Fitting a nanobody to a protein repair enzyme

How does a binder grip a surface where greasy and charged side chains sit next to each other? Covering hydrophobic groups generally pays, but covering a charge or an amide strips away water that the binder must replace with suitable partners. That is the problem at this site on protein-L-isoaspartate O-methyltransferase from Alphaproteobacteria, where phenylalanines and isoleucines lie among aspartates and lysines. Nothing here comes from a binding experiment: every structure and every outcome is a prediction.

The target sequence: MDYDFQRKNMVDCQLKPNKVVDEKIIEAFLNVPREIFVNKNKISQSYIDDTLNLNKNRYLINPMIIAKMIQALNIKENHTILTLGSGIGYTSIILSHLCNTVIGIESIKSFYDFSSDILAQLDVNNVVIIKEKIENGYPDQQPYDSIIIEGGVNKVPLEILNQLSENGSLVAIEIDKNNIGKAVLYNNHKSGLIKNYLFDAYIPLFDGFKNKVLFEL

The starting nanobody: EVQLLESGGGLVQAGDSLRLSCAASGRNFSTAAMGWFRQAPGKEREFVAAIRGISRGTYYADSVKGRFTISRDNAKNTVYLQMNSLKPEDTAIYYCAANNGIVYLELDLEDTYDYWGQGTQVTVSS

In silico complex, binder last:
Amino acid sequence: MDYDFQRKNMVDCQLKPNKVVDEKIIEAFLNVPREIFVNKNKISQSYIDDTLNLNKNRYLINPMIIAKMIQALNIKENHTILTLGSGIGYTSIILSHLCNTVIGIESIKSFYDFSSDILAQLDVNNVVIIKEKIENGYPDQQPYDSIIIEGGVNKVPLEILNQLSENGSLVAIEIDKNNIGKAVLYNNHKSGLIKNYLFDAYIPLFDGFKNKVLFEL
Amino acid sequence: EVQLLESGGGLVQAGDSLRLSCAASGRNFSTAAMGWFRQAPGKEREFVAAIRGISRGTYYADSVKGRFTISRDNAKNTVYLQMNSLKPEDTAIYYCAANNGIVYLELDLEDTYDYWGQGTQVTVSS
């Protein structure tokens, strides 16, 4: 199976047609072998235009969705990025090509262990995965130039938004009571938080955010 | 030539403990996942335990969780299975397995392992 060809085809047929046009982002997706993040028995599905189930409510996000979320953040090389629910590390390693430092928060032991091994295997030096609860962000190293939530949420908690630097951005998929998902971008503007709709998208709800959403309004 | 050589099997009573060893030779497995599978008479081979090479993360089948412990000694190129509180249903041939260094998310699938031992018999009498 020629995965280099399939990866190029993912960029040409999934990303570019959906307005992922930033050359640095395209190059990052070409440089990260998505197939190593997929179990051997599912490896032929690595580059499908869909979200892959990893186990119990965790997912390898659709390439087009995650690429559009990353592009919306307008990441710069000197930026520090927080990822919440870093999972198996695919998004974190994509981001490592775009910025100075990635801090990833993952609560599931098996995903944390896997991502630690894969970072070492790929010799990725600017990503740190931390095993912690995801619903509080990571205040110890705030502020962040960008925050990405790697799963669906009902609403992004203000506590996490307050960890953004001035002019920092957070991207997430917000899921309403009817299971309708929208990608949204929060910008920490000097005059206040600004929220913008980006595109329609669905990712199943994160277990870690379900209970917290009830009282953050 | 790569070889995995299991040892430490035998006949024991219910409630007893055993420690299995798997000595690997022919290459260094310090960064590779290693694991144990077992096959009872008339049954398909099933996952028991695995350990990652770099992070040393451990994984267990539900039927053995809390009773069995997998560990490794990379200086000896060896993986161990400490089996406590043994039950008659633990009776099986136990196989050591190692992969070729590729990092997989799920380590309970036989297809993720490239090298296999010949197995060692564990028999637990009631």
């Amino acid at each position: 199976m020629d995965y280099d060809f399939q990866r190029k085809n993912m960029v040409d047929c999934q990303l570019k047609p959906n307005k992922v046009v930033d050359e640095k982002i395209i190059e990052a997706f070409l440089n990260v072998p998505r197939e190593i993040f997929v179990n051997k028995n599912k490896i032929s599905q690595s580059y499908i235009d869909d979200t892959l189930n990893l186990n119990k409510n965790r997912y390898l996000i659709n390439p087009m969705i995650i690429a559009k979320m990353i592009q919306a953040l307008n990441i710069k090389e000197n930026h520090t990025i927080l990822t919440l629910g870093s999972g198996i590390g695919y998004t974190s390693i994509i981001l490592s090509h775009l910025c100075n430092t990635v801090i990833g928060i993952e609560s599931i032991k098996s995903f944390y262990d896997f991502s630690s091994d894969i970072l070492a295997q790929l010799d990725v030096n600017n990503v740190v995965i931390i095993k912690e609860k995801i619903e509080n962000g990571y205040p110890d190293q705030q502020p962040y130039d960008s925050i990405i939530i790697e799963g669906g949420v009902n609403k992004v908690p203000l506590e996490i938004l307050n960890q953004l630097s001035e002019n920092g951005s957070l991207v997430a998929i917000e899921i309403d009571k009817n299971n309708i998902g929208k990608a949204v971008l929060y910008n920490n503007h000097k005059s206040g938080l600004i929220k913008n709709y980006l595109f329609d998208a669905y990712i199943p709800l994160f277990d870690g955010f379900k209970n917290k959403v009830l009282f953050e309004l | 030539e790569v070889q995995l050589l299991e040892s430490g099997g035998g006949l024991v009573q219910a409630g007893d403990s055993l420690r299995l060893s798997c000595a690997a030779s022919g290459r260094n497995f310090s960064t590779a996942a290693m694991g144990w599978f077992r096959q009872a008479p008339g049954k398909e081979r099933e996952f028991v335990a695995a350990i990652r090479g770099i992070s040393r993360g451990t994984y267990y089948a539900d039927s053995v969780k809390g009773r069995f412990t997998i560990s490794r000694d990379n200086a000896k190129n060896t993986v161990y299975l400490q089996m406590n509180s043994l039950k008659p249903e633990d009776t099986a041939i136990y196989y050591c397995a190692a992969n070729n260094g590729i990092v997989y998310l799920e380590l309970d699938l036989e297809d993720t392992y490239d090298y296999w031992g010949q197995g060692t018999q564990v028999t637990v009498s009631s």

Residues are numbered sequentially along each chain, with no antibody numbering scheme. The nanobody's CDR2 loop lies along a target helix bearing Asp113 and Asp117. Its CDR3 loop covers the target's Phe111, Phe114 and Ile118 and reaches a loop holding Asn39 and Lys40. All mutations are in the binder, and each candidate is built on and compared with the incumbent, the best design so far.

1. Does G57A reduce the binder's affinity for the target? Yes, it is predicted to, and the incumbent stays. The binder's Gly57, in CDR2, only grazes the target's Lys109 and Asp113. Alanine adds a methyl group and restricts the backbone, and this candidate has no reliable modelled placement, so the contacts cannot tell us what causes the loss.

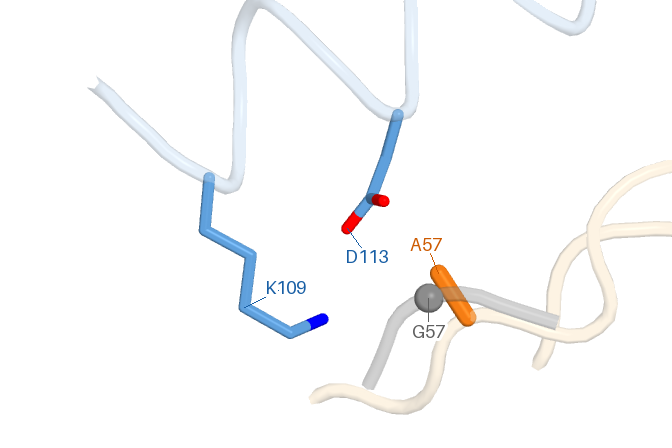
G57A near the target's Lys109 and Asp113, with the old side chain in gray, the new one in orange and target residues in blue. In every panel, a dashed line is a polar contact in that particular model; the description keeps to bonds found in a majority of the models.

2. What does T31R do to affinity? It leaves the predicted affinity about where it is, and is not kept. The binder's Thr31, in CDR1, has no lasting contact with the target. The longer arginine just reaches the target's Ala120 and Gln121, and so light a touch apparently adds little.

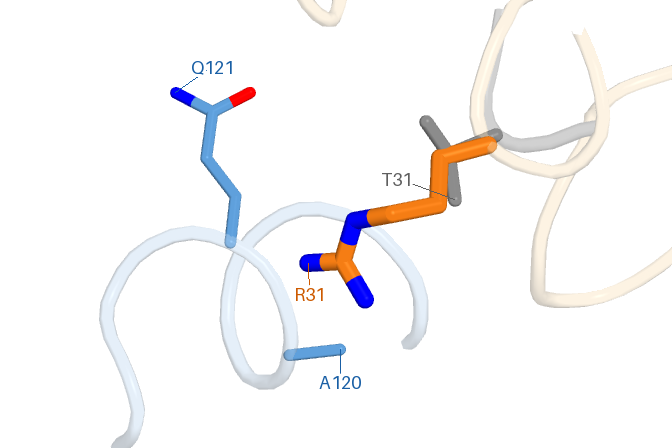
T31R with the target's Ala120 and Gln121.

3. Were the binder to carry V103I, Y104I and E106N, how would it fare? Likely far worse than the incumbent, which stays. In the incumbent's CDR3, Val103 nestles against the target's Phe114, Asp117, Ile118 and Gln121, and its backbone hydrogen-bonds to Gln121. The binder's Tyr104 rests on the target's Lys40, while Glu106 hydrogen-bonds to the target's Asn39. With all of them changed, no dependable binding arrangement emerges, and the blame cannot be divided.

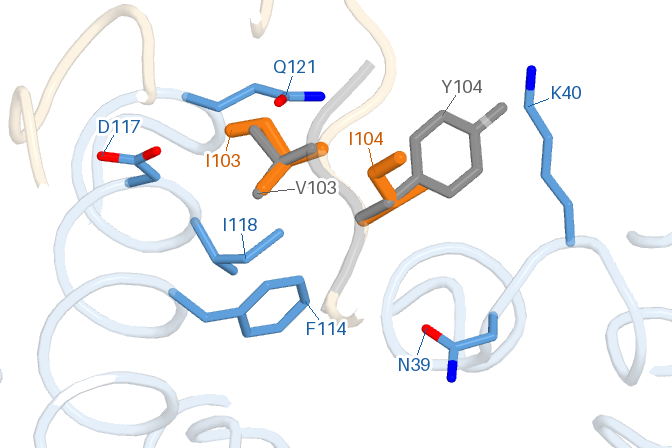
V103I and Y104I with the target's Asn39, Lys40, Phe114, Asp117, Ile118 and Gln121.

4. Good or bad for binding: L105N? Very bad, by prediction, and it is discarded. The binder's Leu105, in CDR3, sits in a hydrophobic pocket formed by the target's Leu54, Ile88, Phe111 and Phe114. Asparagine is of similar size, yet the candidate cannot be placed with confidence. The likely reason is that its amide needs hydrogen-bond partners, which these oily side chains do not offer.

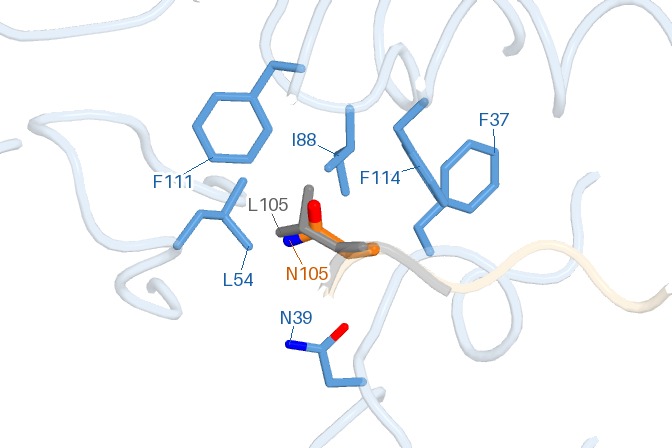
L105N among the target's Leu54, Ile88, Phe111 and Phe114.

5. How does a candidate with G101S and I102Q compare with the incumbent? It is predicted to outperform it by a wide margin, and takes its place. Both CDR3 positions merely skim the target's Gln121, before and after. The differences appear elsewhere: the binder's Asp114 forms a salt bridge with the target's Lys40, and its Ile54 settles against the target's Asp117, while its Ser55 loses contact with Asp113. The loops may be seated better, but the local contacts do not explain the gain, and neither mutation can claim it alone.

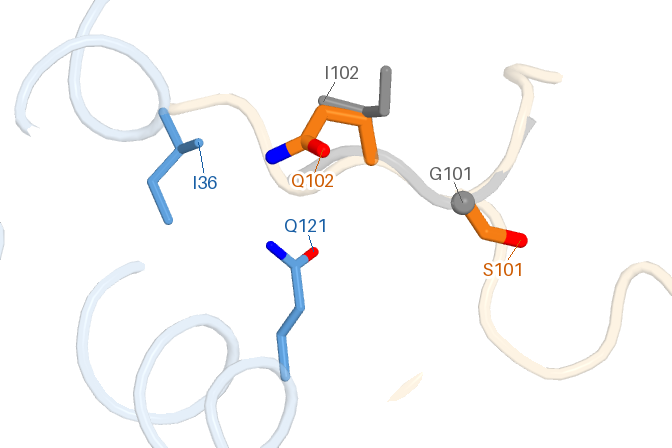
G101S and I102Q near the target's Ile36 and Gln121.

6. Is the Y104R candidate a stronger binder than the incumbent? Yes, it is predicted to be stronger, and it becomes the incumbent. Arginine lies against the target's Lys40 just as tyrosine does, while the binder's nearby Gln102 now packs against the target's Ile36 and hydrogen-bonds to Gln121. Arginine beside lysine is no obvious match, so the benefit may come indirectly, through a better position for this stretch of CDR3.

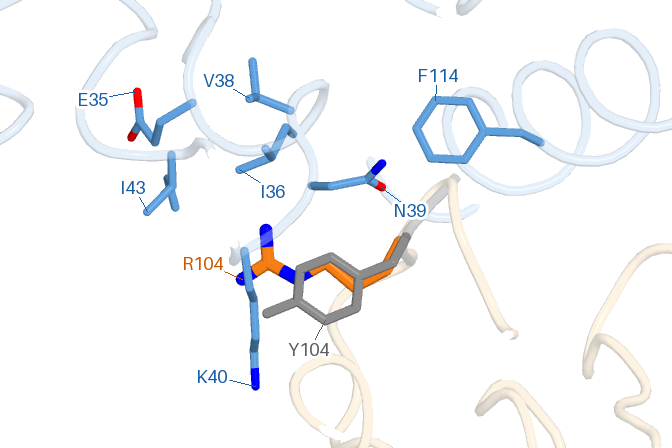
Y104R with the target's Glu35, Ile36, Asn39 and Lys40.

7. Do G57A, S101G and E106S together reduce affinity? No, they raise it in the prediction, and all three are carried forward. The binder's Ala57 now packs against the target's Asp113, and the restored Gly101 still only brushes Gln121. Ser106 gives up glutamate's packing on the target's Asn39 but keeps the hydrogen bonding, and the binder's Leu109 comes to rest on Asn39 instead. Its Arg52, meanwhile, loses touch with Asp117.

No single mutation is isolated here. Still, G57A hurts on its own in the starting design and belongs to an improvement now, which suggests that its effect depends on its company. Ser101, too, proves dispensable in this setting.

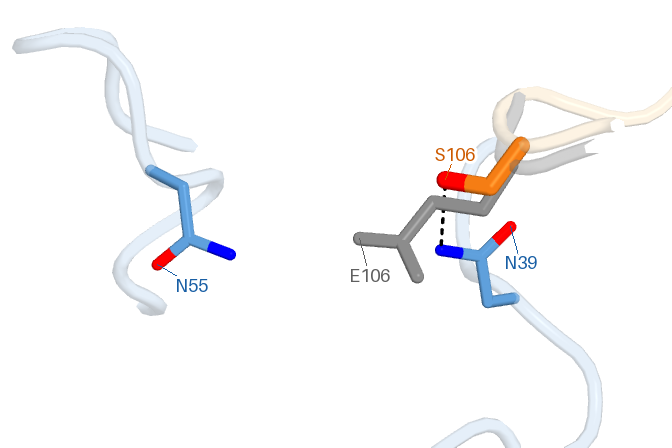
E106S with the target's Asn39 and Asn55.

8. What do R104S, S106A and T112V do to affinity? They lower it, as modelled, and are dropped. In CDR3, Ser104 no longer reaches the target's Lys40 and only grazes Phe114. Ala106 keeps the backbone hydrogen bond to the target's Asn39 but has no hydroxyl to offer, and the binder's Leu109 also leaves Asn39. Position 112 stays at the fringe of Lys40. A looser hold on this target loop is a plausible cause, though no one mutation can be singled out.

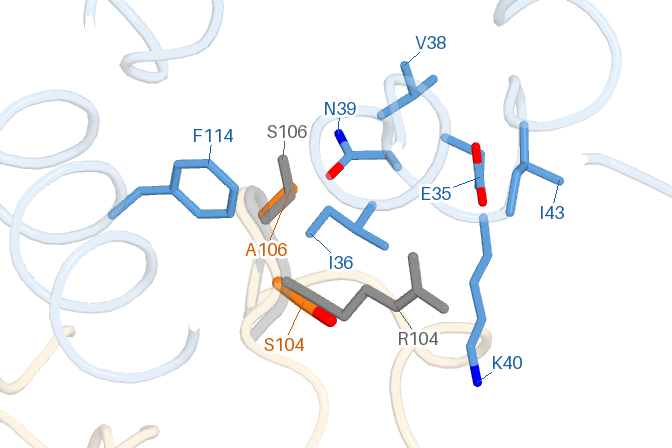
R104S and S106A with the target's Asn39, Lys40 and Phe114.

9. With T58Q and Y59N, how would the binder fare? Likely on par with the incumbent, which stays. In CDR2, Thr58 makes a backbone hydrogen bond to the target's Lys109, and Tyr59 lies on Ser110 and Asp113, hydrogen-bonding to the latter. Gln58 hardly reaches Lys109 and Asn59 makes no stable contact, although the binder's Arg52 regains the target's Asp117. Either the lost contacts are worth little or this shift offsets them.

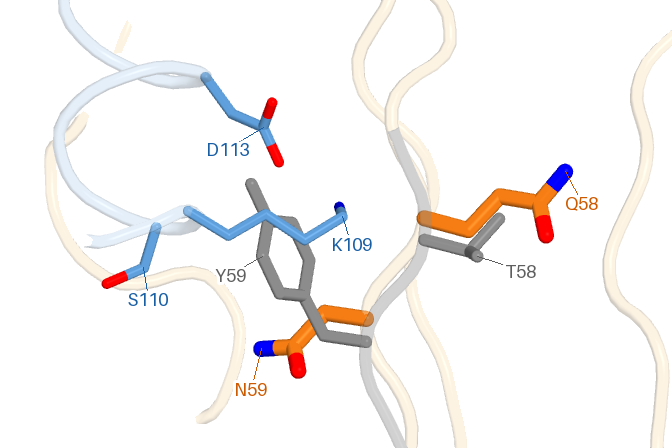
T58Q and Y59N with the target's Lys109, Ser110 and Asp113.

10. Good or bad for binding: V103L with L105F? The prediction is very bad, and the incumbent stays. The binder's Val103 and Leu105 both press on the target's Phe114, with Ile118 beside the valine and Ile88 and Phe111 around the leucine. Both replacements are hydrophobic but larger, and no convincing complex results. The patch probably demands the right shape as well as greasiness, though either mutation could be responsible.

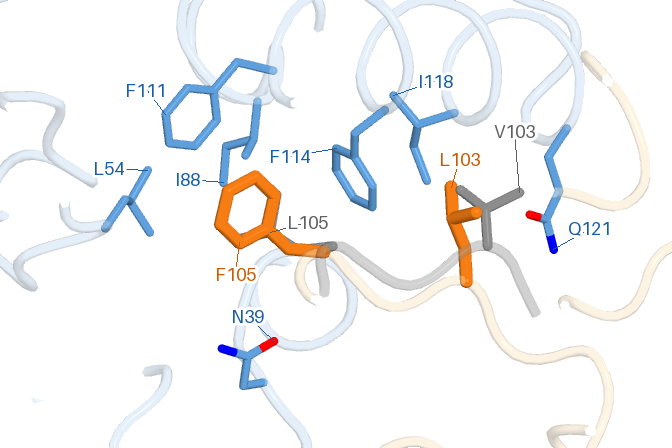
V103L and L105F with the target's Ile88, Phe111, Phe114, Ile118 and Gln121.

11. How does a candidate with Y59R and S106G compare with the incumbent? It matches it closely in predicted affinity, and is not adopted. Arg59 loses tyrosine's contacts with the target's Ser110 and Asp113 and sits near the like charge of the target's Lys56. Gly106 no longer hydrogen-bonds to the target's Asn39, and the binder's Asp111 loses its backbone bond to Lys40. In return, the binder's Arg52 and Ile54 gain contacts with Asp117, and its Arg104 hydrogen-bonds to the backbone of the target's Glu35. The gains and losses seem to cancel.

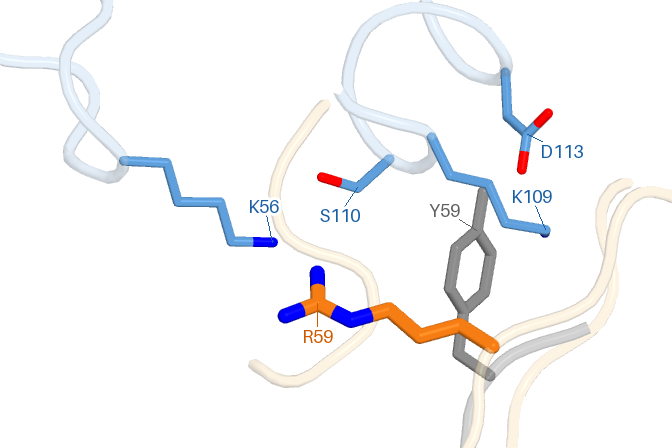
Y59R with the target's Lys56, Lys109, Ser110 and Asp113.

12. Is the Q102K candidate a stronger binder than the incumbent? No, it is expected to be weaker, and glutamine stays. The binder's Gln102 packs against the target's Ile36, whereas lysine loses that contact and only skirts Gln121. A charged tip may prefer to stay in water, where a neutral amide can lie more comfortably beside a hydrophobic side chain.

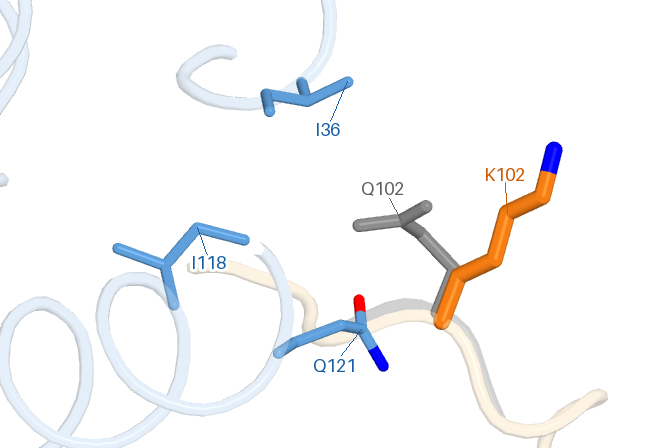
Q102K with the target's Ile36, Ile118 and Gln121.

13. Do I54Y, A57K and Y59N reduce affinity? Yes, the prediction is that they do, and none is kept. In CDR2, Tyr54 retains isoleucine's packing on the target's Asp117 and Ala120, extends to Gln121 and adds a backbone hydrogen bond to Asp117. Lys57 rests on the target's Asp113 as alanine does, with no salt bridge, and the binder's Arg52 regains Asp117. Asn59 again loses tyrosine's contacts, but that mutation is also in a candidate that holds level. The contacts give no clear explanation, and adding more of them evidently guarantees nothing.

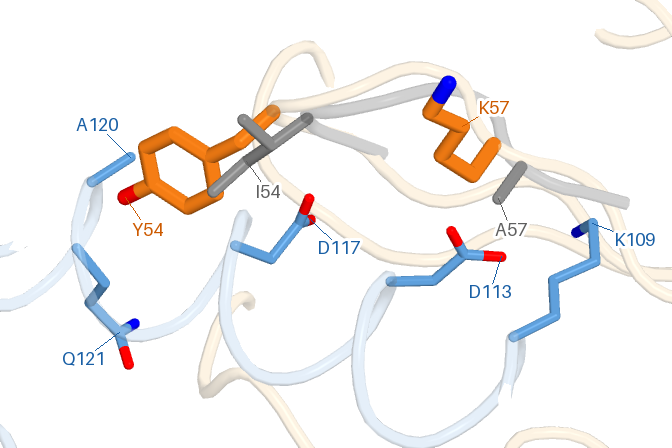
I54Y and A57K with the target's Asp113, Asp117, Ala120 and Gln121.

14. What do R52V and V103S do to affinity? They cut the predicted affinity sharply, and both are rejected. The binder's Arg52, in CDR2, lies across the target's Asp113 and Phe114, and Val103 covers Phe114 and Ile118. Valine lacks arginine's reach and charge, while serine is smaller and more polar than valine. The candidate has no trustworthy placement, perhaps because both mutations take cover away from the target's Phe114.

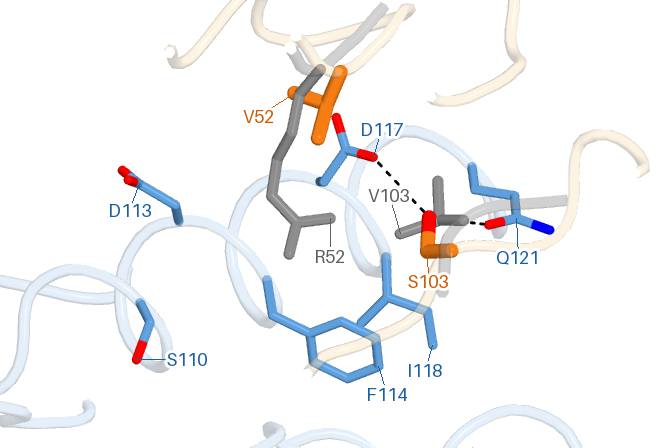
R52V and V103S with the target's Asp113, Phe114, Asp117 and Ile118.

15. Were the binder to carry R52Y and L105M, how would it fare? Likely far worse than the incumbent, which stays. Tyr52 still packs on the target's Asp113 and Phe114 and adds Asp117, and Met105 meets the same Ile88, Phe111 and Phe114 as leucine. The binder's Ile54 and Arg104 even gain hydrogen bonds, to Asp117 and the Glu35 backbone. However, its Ser106 and Asp111 lose backbone bonds to the target's Asn39 and Lys40, and its Leu109 leaves Asn39. Methionine may seat CDR3 differently, or the acidic helix may miss arginine's charge; this pair cannot separate the two.

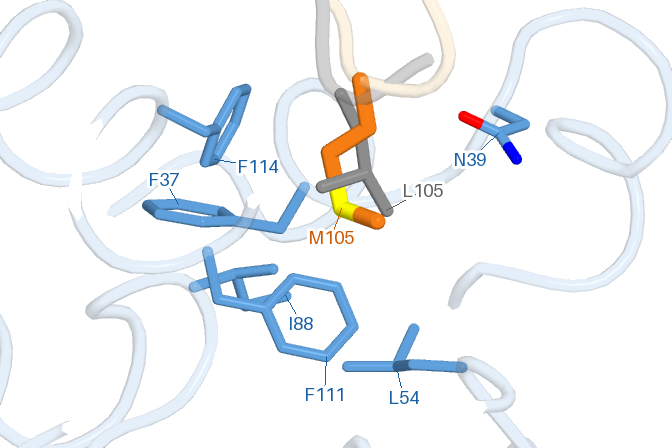
L105M with the target's Asn39, Ile88, Phe111 and Phe114.

The best design overall is candidate 7, which differs from the start by G57A, I102Q, Y104R and E106S. It is predicted to bind far better than the starting nanobody, with a confidently modelled interface.

Its sequence: EVQLLESGGGLVQAGDSLRLSCAASGRNFSTAAMGWFRQAPGKEREFVAAIRGISRATYYADSVKGRFTISRDNAKNTVYLQMNSLKPEDTAIYYCAANNGQVRLSLDLEDTYDYWGQGTQVTVSS

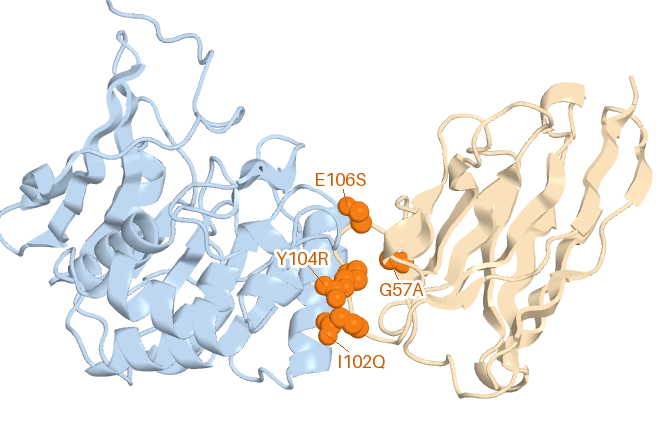
The final complex, with the target in pale blue, the binder in pale orange and the side chains that differ from the start as orange spheres.

So what does this target want? Above all, the predictions favor the binder's Val103 and Leu105 on the hydrophobic patch around the target's Phe114. Every candidate that changes either fares far worse, although only L105N is tested alone. Keep these side chains aliphatic and at their present size, avoid a polar group at 105, and be wary even of conservative swaps.

Around that core, the predictions favor the binder's neutral Gln102 over lysine beside the target's Ile36, and Arg104 over tyrosine beside Lys40. The best design also holds the target's Asn39 and Lys40 with Ser106, Leu109, Asp111 and Asp114, and stripping several contacts from that loop looks risky unless others replace them.

Along the target's acidic helix, the favored arrangement has the binder's Arg52 and small Ala57 against Asp113, with Ile54 and the hydrogen-bonding Ser55 at Asp117. Arg52 is worth keeping, though it is only ever changed alongside a core residue, and enlarging 54 and 57 together has no support. Binder positions 31, 58 and 59 look more forgiving, but the changes tried there bring no predicted gain.